# Nanobody mutations at the interface with a DUF6221 family protein

Target, a DUF6221 family protein from Micrococcales: MTITEFLLARIAEDEAEARSKPTTYLYIHPDGYDMADMGPGYVLAANPARVLAECAAKRAIIEPARDATYYAKRVDRELLGGPRDAMADPYPGDVILRHLAAVYADHPDYQQEWKP

Starting nanobody, numbered sequentially along the chain: DVQLVESGGGLVHPGGSLRLSCAASGRTLSAYAMGWFRQAPGKDREFVAAIRWSGRKTYYADSVQGRFTISRDNDKNSVYLQMNSLKPEDTAVYYCAALEDEVDPDSEEDYDYWGRGTQVTVSS

Computed backbone of the complex, before any changes:
């Protein structure tokens, strides 16, 4: 699974959930699955319209991030005769995608190599 | 993992047209660049065309530029090759392929998934 495939799948899940909700709903604290045991943590309220807007922003960021990496690799090929050391000098587009993917780091399909 | 199935090949006279389709199953290809390659009898497989994951940029081998058009439909998980003004030298098995790393879309060794191919024959 590529990082782009992962992101598109997670964004689609968030969109589907937001579209299934009323205009405002309560988000359960990460340690709980219902409201019965809400300890000292906080309940986060989510606006479905804002969630959809954030998903649209994430989708819009993927393309320029991939373009940035694509063009940087083309420049490296022309000027260096091959790829840079991406461990030492990461492609900016890859860094952008890793930050986006970190939102979903608790998902079972998340890969540790994507850590920013 | 991903199954790619080409269709639309056949026999056509020189100057004719064909439209190849490549349907994917198992996984969505919306994150991949897609390419078409071809192999004539007794020759190495060669690049024909590629399209970026977003669909915004296309690449063509010089031999098909202006005659062939690649397109994609992510809703149908498919890629197409419209072939116009066909010549006998276009006779080959045409392969669909999917590519994650878009640096060298004309380099067949970089492609991750391949179809089984569809025969195109251009003969008078």
């Amino acid at each position: 699974m590529t990082i782009t495939e992962f992101l598109l799948a997670r964004i689609a899940e968030d969109e589907a959930e937001a579209r299934s909700k009323p205009t405002t709903y309560l988000y359960i604290h990460p340690d709980g699955y219902d409201m019965a045991d809400m300890g000292p943590g906080y309940v986060l309220a989510a606006n479905p319209a804002r969630v959809l807007a954030e998903c649209a922003a994430k989708r819009a960021i993927i393309e320029p991030a991939r373009d940035a990496t694509y063009y940087a690799k083309r420049v490296d090929r022309e000027l260096l005769g091959g790829p840079r050391d991406a461990m030492a000098d990461p492609y900016p587009g890859d860094v952008i995608l890793r930050h986006l993917a970190a939102v979903y780091a608790d998902h079972p399909d998340y890969q540790q190599e994507w850590k920013p | 993992d991903v199954q790619l199935v080409e269709s639309g090949g056949g026999l056509v006279h020189p100057g004719g047209s064909l439209r190849l389709s490549c349907a994917a199953s198992g996984r969505t290809l919306s994150a991949y660049a897609m390419g078409w390659f071809r192999q004539a009898p007794g020759k190495d497989r060669e690049f024909v065309a590629a399209i970026r994951w977003s669909g915004r940029k296309t690449y063509y081998a010089d031999s098909v530029q202006g005659r062939f058009t690649i397109s994609r439909d992510n809703d149908k998980n498919s890629v197409y090759l419209q072939m116009n003004s066909l010549k006998p030298e276009d006779t080959a098995v045409y392969y669909c392929a999917a590519l994650e790393d878009e640096v060298d879309p004309d380099s067949e060794e970089d492609y991750d998934y391949w179809g089984r191919g569809t025969q195109v024959t251009v003969s008078s």

All structures and outcomes here were computed with a structural model, so the effects are plausible predictions that remain untested.

## CDR3 and CDR1 around target Arg66

The first mutant, E102D in CDR3, ranked about level with the starting design, which remained the incumbent. Glu102 had formed a salt bridge with target Arg66, whereas the shorter aspartate only grazed Arg66 and Tyr70. The contacts did not explain why losing the bridge cost so little.

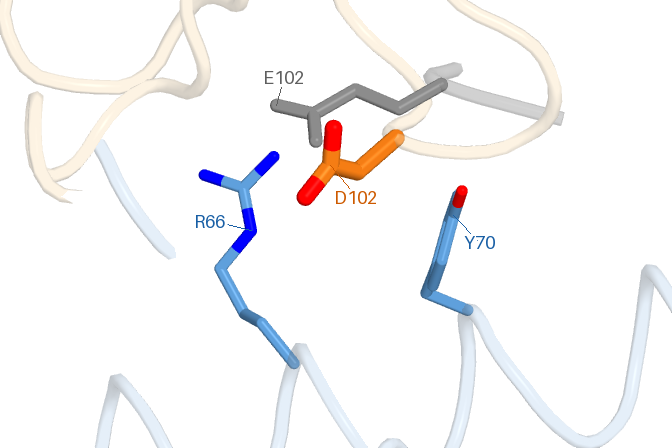
E102D beside target Arg66 and Tyr70, with the old side chain gray, the new one orange and target residues blue. The close-ups each come from a single predicted structure, whose polar contacts are dashed; only those that persist from model to model count as bonds in the text.

Combining A31L in CDR1 with E109D in CDR3 weakened the modelled interaction. Ala31 had rested against target Thr4 and Glu5, its backbone hydrogen-bonded to Arg66, while Glu109 had no lasting contact. The mutant could not be placed reliably. Leucine may have crowded the site, but its effect was not isolated.

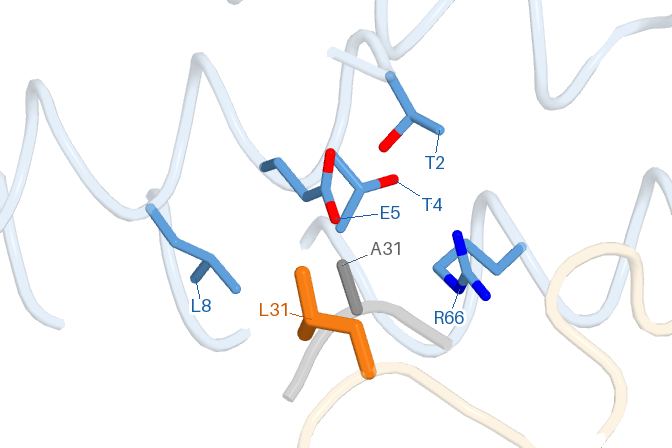
A31L with target Thr4, Glu5 and Arg66.

A31D alone ranked worse than the incumbent. No dependable binding geometry emerged. Aspartate would bring extra bulk and a negative charge next to target Glu5, a likely mismatch where a methyl group had fitted.

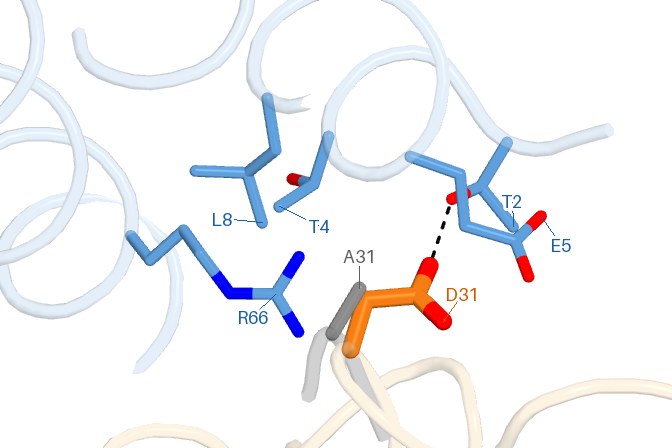
A31D with target Thr4, Glu5 and Arg66.

The A31W mutant was predicted to bind worse, and its placement was uncertain. Aliphatic, acidic and aromatic replacements had now all fared poorly, suggesting little spare room beside target Thr4 and Glu5. Ala31 was retained.

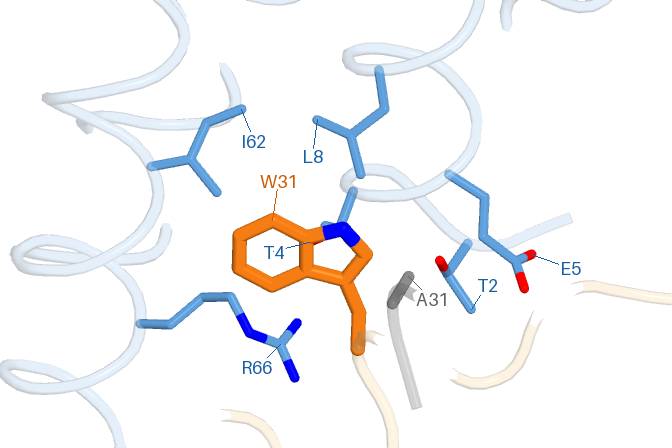
A31W with target Thr4, Glu5, Leu8 and Arg66.

## The flanks around target Glu5, Glu63 and Arg74

With R56A in CDR2 and D104P in CDR3, the modelled interface deteriorated. Arg56 had packed against target Glu63 and paired with its charge, and Asp104 had formed salt bridges with target Arg74 and Arg77. Neither replacement could supply such pairing, and proline might also have constrained the loop. The model found no reliable arrangement, leaving the individual costs unknown.

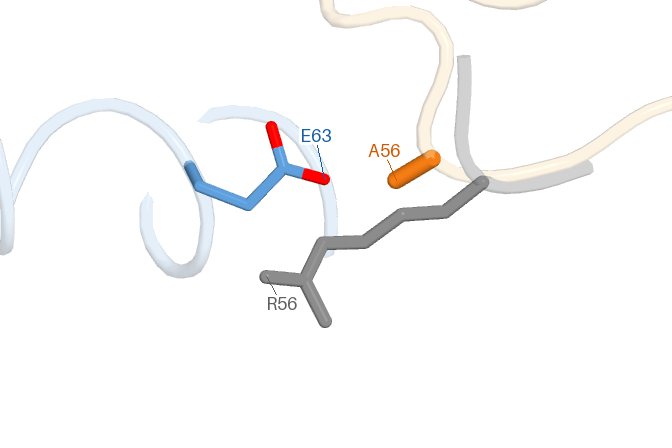
R56A with target Glu63.

Y32E in CDR1, together with Y59L in CDR2, was inferior by the score. Tyr32 had lain against target Glu5 and hydrogen-bonded to it, while Tyr59 had hydrogen-bonded to target Tyr70. The mutant's orientation was unresolved. Glutamate could have repelled Glu5, and leucine lacked the hydroxyl needed for the bond to Tyr70.

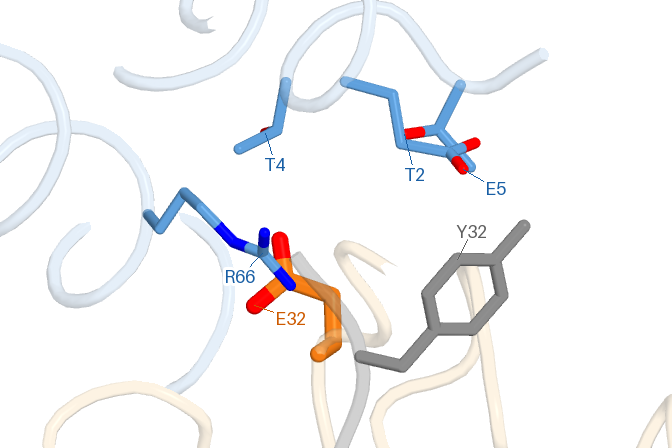
Y32E, laid onto the earlier design's pose, with target Thr4, Glu5 and Arg66.

The mutant carrying S54N in CDR2 and D104S in CDR3 ranked better and became the incumbent. Asn54 kept serine's hydrogen bond to target Glu63, though not its packing. Ser104 replaced the salt bridges to target Arg74 and Arg77 with a hydrogen bond to Arg77. Binder Arg52 and Glu102 also settled against target Tyr70, which may have outweighed the lost charge pairs.

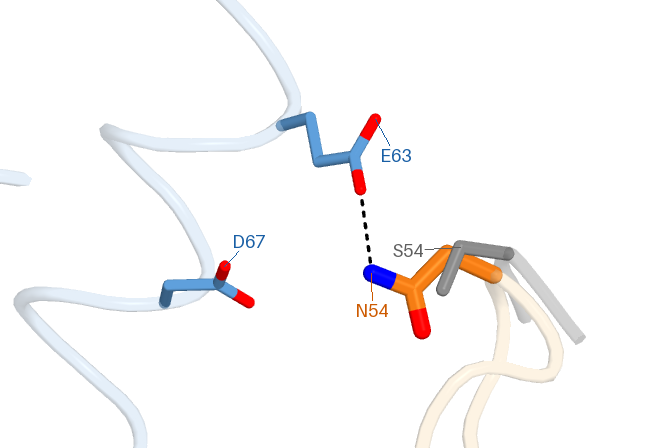
S54N with target Glu63 and Asp67.

## The surface around target Asp67 and Tyr70

R56K in CDR2 and P105L in CDR3 strengthened the modelled interaction, and both were carried forward. Lys56 preserved the salt bridge to target Glu63 without arginine's packing. Pro105 had only brushed target Arg74, but Leu105 lay against Tyr70, whose ring suits a hydrophobic partner. Binder Trp53 also reached target Thr4, and binder Asp110 paired with Arg77. Contacts from binder Tyr32 to Thr2 and Ser104 to Arg77 were lost. Neither mutation could be credited alone.

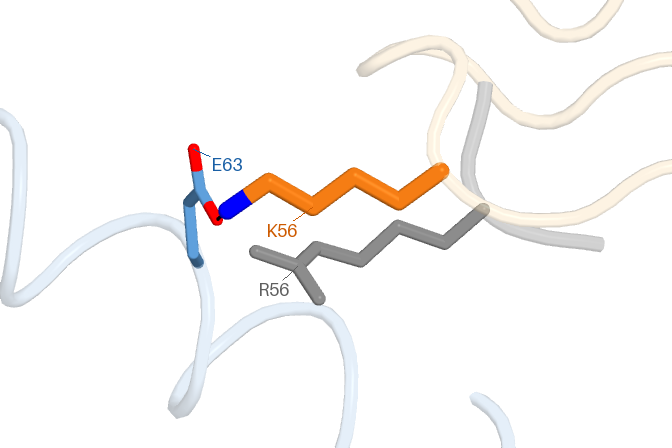
R56K with target Glu63.

The modelled interaction weakened when R52I in CDR2 was paired with L105W in CDR3. Arg52 had formed a salt bridge with target Asp67 and packed against Tyr70, while isoleucine made no persistent contact. Trp105 hydrogen-bonded to Tyr70 in place of leucine's packing. Binder Val103 gained contacts with target Tyr70, Arg74 and Arg77, but these apparently could not offset the losses, which included the bridge from binder Asp110 to Arg77.

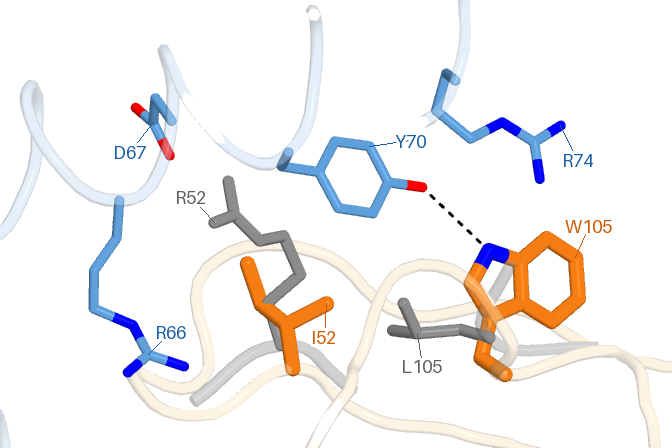
R52I and L105W with target Asp67, Tyr70 and Arg74.

## CDR1 and CDR2 near the target's acidic residues

Y32R in CDR1 with K56H in CDR2 ranked far worse. Tyr32's contacts with target Glu5 and Lys56's salt bridge to target Glu63 gave way to an uncertain complex. Histidine is shorter than lysine and mostly neutral, so it was probably a poor partner for Glu63. Arginine might have paired with Glu5, but no benefit was evident.

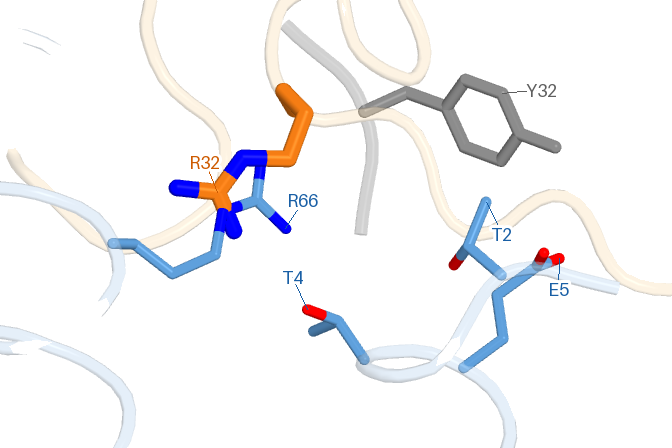
Y32R, laid onto the earlier design's pose, with target Thr4, Glu5 and Arg66.

A mutant with R52K in CDR2 and E102R in CDR3 was predicted to bind much worse and had no trustworthy placement. Arg52 and Glu102 had paired with target Asp67 and Arg66, respectively, and both had packed against Tyr70. Lysine kept the charge at 52 but lacked arginine's flat guanidinium group. The charge reversal at 102 probably introduced repulsion from Arg66.

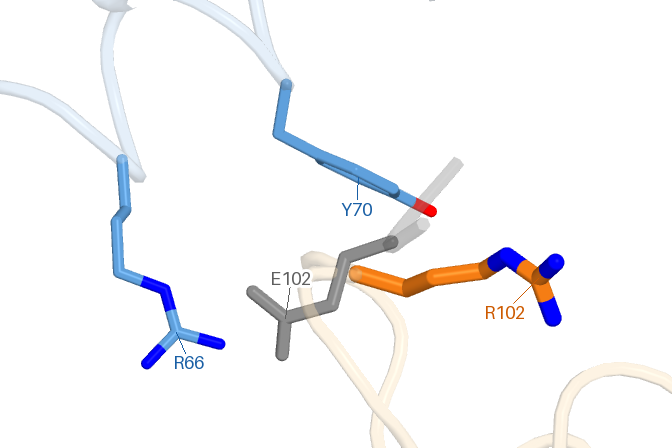
E102R with target Arg66 and Tyr70.

The single CDR1 mutation Y32F was superior by the score and gave a new incumbent. Removing the hydroxyl ended the hydrogen bond to target Glu5 and left the ring in only faint contact. Binder Val103 gained packing against target Arg74, while binder Glu100 came close to the like-charged Glu5. These mixed changes did not readily explain the gain, but the hydrogen bond was evidently dispensable.

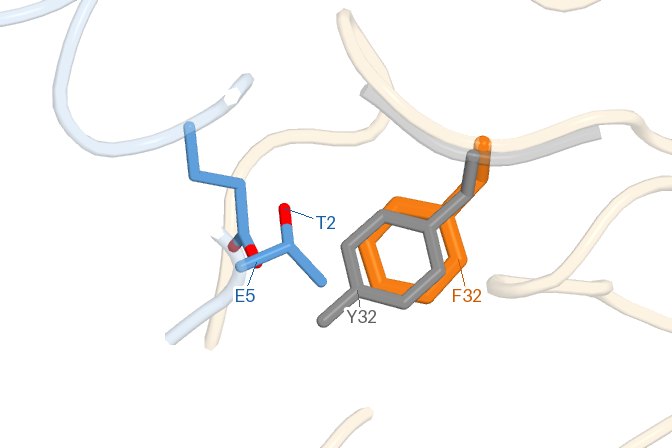
Y32F with target Thr2 and Glu5.

## CDR3 and the target's basic patch

The modelled interface deteriorated sharply with Y59E in CDR2 and E102D in CDR3. Glu59 kept the hydrogen bond to target Tyr70 and added a salt bridge to Arg74. Asp102 still paired with target Arg66 but no longer packed against Tyr70. Binder Val103 lost its hold on Arg74, binder Asp101 lost packing against Lys73, and binder Arg52 approached the like-charged Arg66. E102D had been neutral alone, which cast suspicion on Y59E, although the background had since changed.

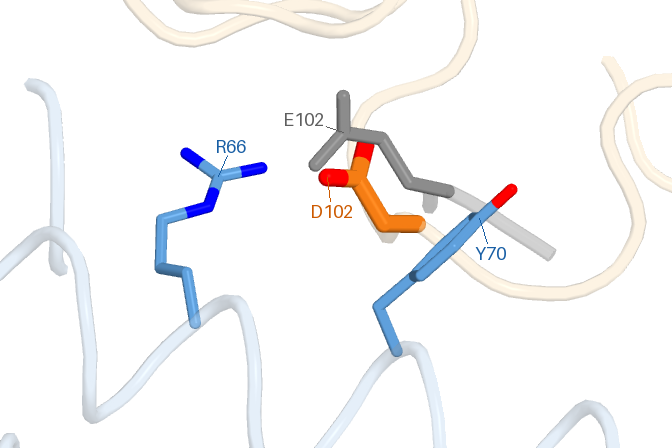
E102D with target Arg66 and Tyr70.

S104D and L105P, which restored the starting residues at these CDR3 positions, ranked far below the incumbent. Ser104 had only skimmed target Arg74 and Arg77, and Asp104 regained a salt bridge to Arg74. However, Pro105 scarcely reached target Tyr70, and binder Val103 stopped packing against Arg74. The lost nonpolar contact seemed to matter more than the bridge or binder Lys56's added packing against Glu63.

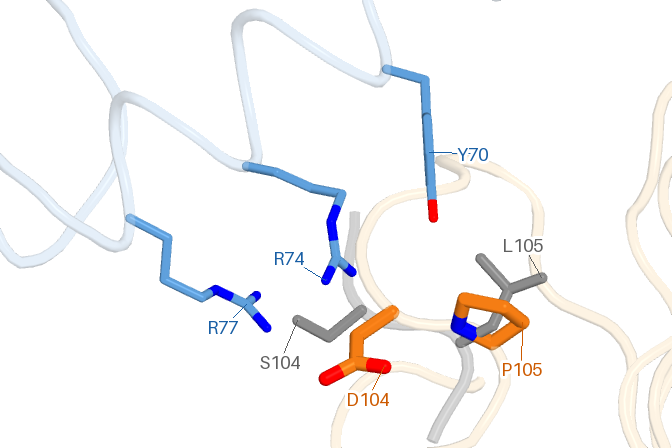
S104D and L105P with target Tyr70, Arg74 and Arg77.

L99M in CDR3 left predicted binding essentially unchanged and was not kept. Neither leucine nor methionine made sustained contact with the target. Binder Val103 lost its packing and backbone hydrogen bond to target Arg74, so those contacts were apparently not decisive by themselves.

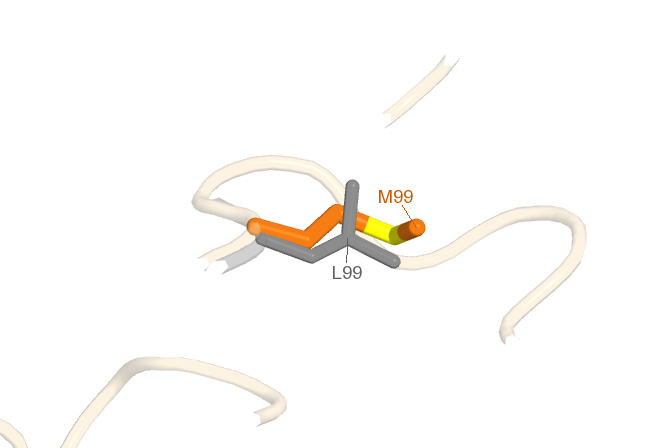
L99M, with no target residue close enough to be drawn.

N54T in CDR2 with S104D in CDR3 ranked about even with the incumbent, which stayed in place. Thr54 packed against target Glu63, which Asn54 by now hardly contacted, and Asp104 formed salt bridges with target Arg74 and Arg77. These additions brought no net gain. Since aspartate was tolerated here, the earlier drop with S104D and L105P more likely arose from losing Leu105.

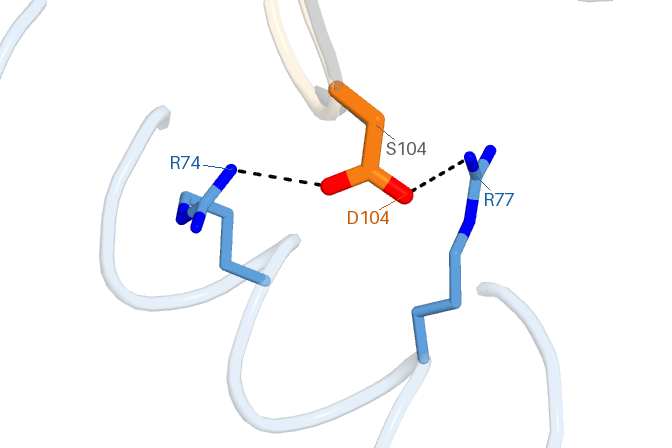
S104D with target Arg74 and Arg77.

## Side-chain shape and polarity along the target helices

Introducing R52Y and N54Y into CDR2 made the modelled interaction much weaker. Tyrosine could not reproduce Arg52's salt bridge to target Asp67, and a large ring replaced Asn54 at the margin of target Glu63. The complex could not be modelled with confidence, so lost charge pairing and crowding both remained possible causes.

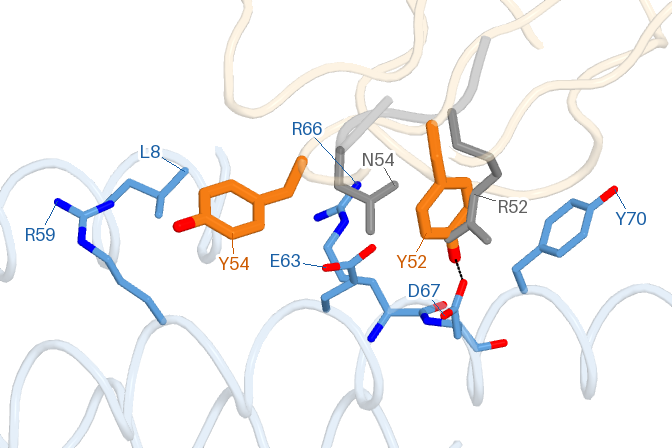
R52Y and N54Y with target Glu63, Arg66, Asp67 and Tyr70.

A31S in CDR1 plus V103D in CDR3 was predicted to bind worse. Ser31 kept alanine's contacts with target Thr4 and Arg66 and hydrogen-bonded to Thr2, but lost packing against Glu5. Val103 had packed against target Lys73, Arg74 and Arg77, with a backbone hydrogen bond to Arg74. Asp103 still touched Lys73 and paired with Arg77, but lost Arg74, and binder Asp101 stopped packing against Lys73. The long nonpolar stems of these basic residues may have suited valine better.

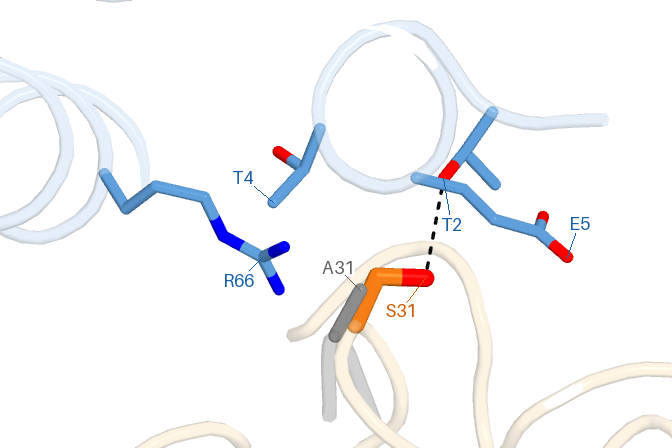
A31S with target Thr2, Thr4, Glu5 and Arg66.

W53F in CDR2 was far inferior by the score. Trp53 had spanned target Thr4, Ile62, Glu63 and Arg66, and phenylalanine reached all but Thr4. Binder Asn54 gained packing and a hydrogen bond with Glu63, while binder Val103 lost packing against Arg74. The larger indole was probably needed to fill the space between the target's N-terminal helix and the helix bearing Ile62.

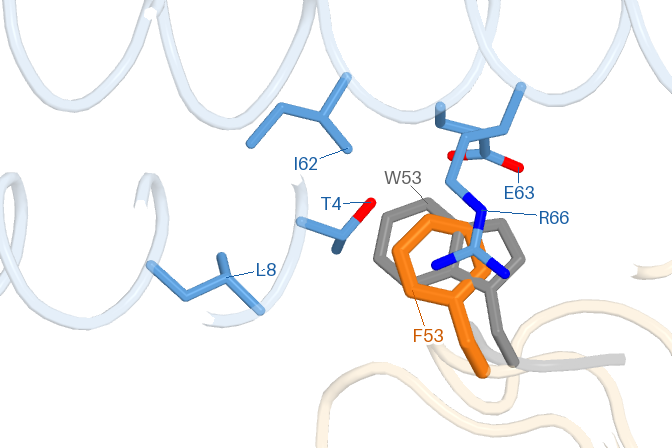
W53F with target Thr4, Ile62, Glu63 and Arg66.

## The overall interface

The best design was the incumbent established by Y32F, which also carried S54N, R56K, D104S and P105L. It ranked far better than the starting nanobody, and its interface was predicted with confidence.

Final sequence: DVQLVESGGGLVHPGGSLRLSCAASGRTLSAFAMGWFRQAPGKDREFVAAIRWNGKKTYYADSVQGRFTISRDNDKNSVYLQMNSLKPEDTAVYYCAALEDEVSLDSEEDYDYWGRGTQVTVSS

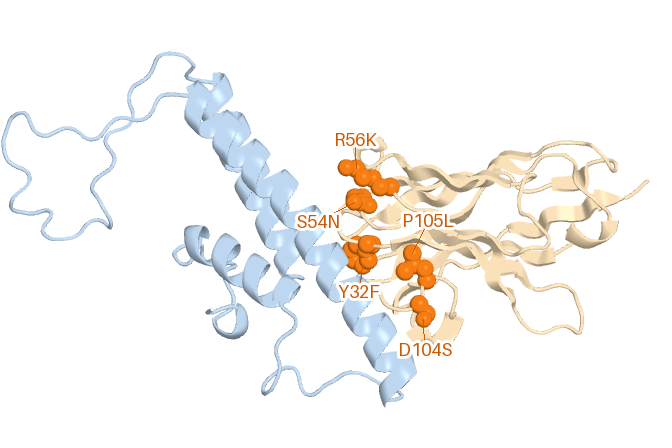
The final complex, with the target pale blue, the binder pale orange and side chains that differ from the start as orange spheres.

The predictions favored a binder with tryptophan at 53 against target Thr4, Ile62, Glu63 and Arg66, a small alanine at 31, and phenylalanine over tyrosine at 32. Around target Tyr70 they favored Leu105, Arg52 and Glu102 for packing and Tyr59 for hydrogen bonding, with Val103 resting on the nearby basic side chains. Complementary charges accompanied this packing: binder Arg27, Arg52 and Lys56 met target Glu5, Asp67 and Glu63, while binder Asp101, Glu102 and Asp110 met target Lys73, Arg66 and Arg77. Positions 54 and 104 tolerated several small polar residues, and position 99 accepted methionine.

The predictions disfavored bulk or acidity at 31 and a smaller ring at 53. Mutants that replaced Arg52, put a charge at 32, removed the charge at 56, reversed it at 102 or restored proline at 105 also ranked worse, though each carried a second mutation. Added salt bridges to target Arg74 or Arg77 brought no predicted gain in the mutants tested, and those that also gave up packing fared worse.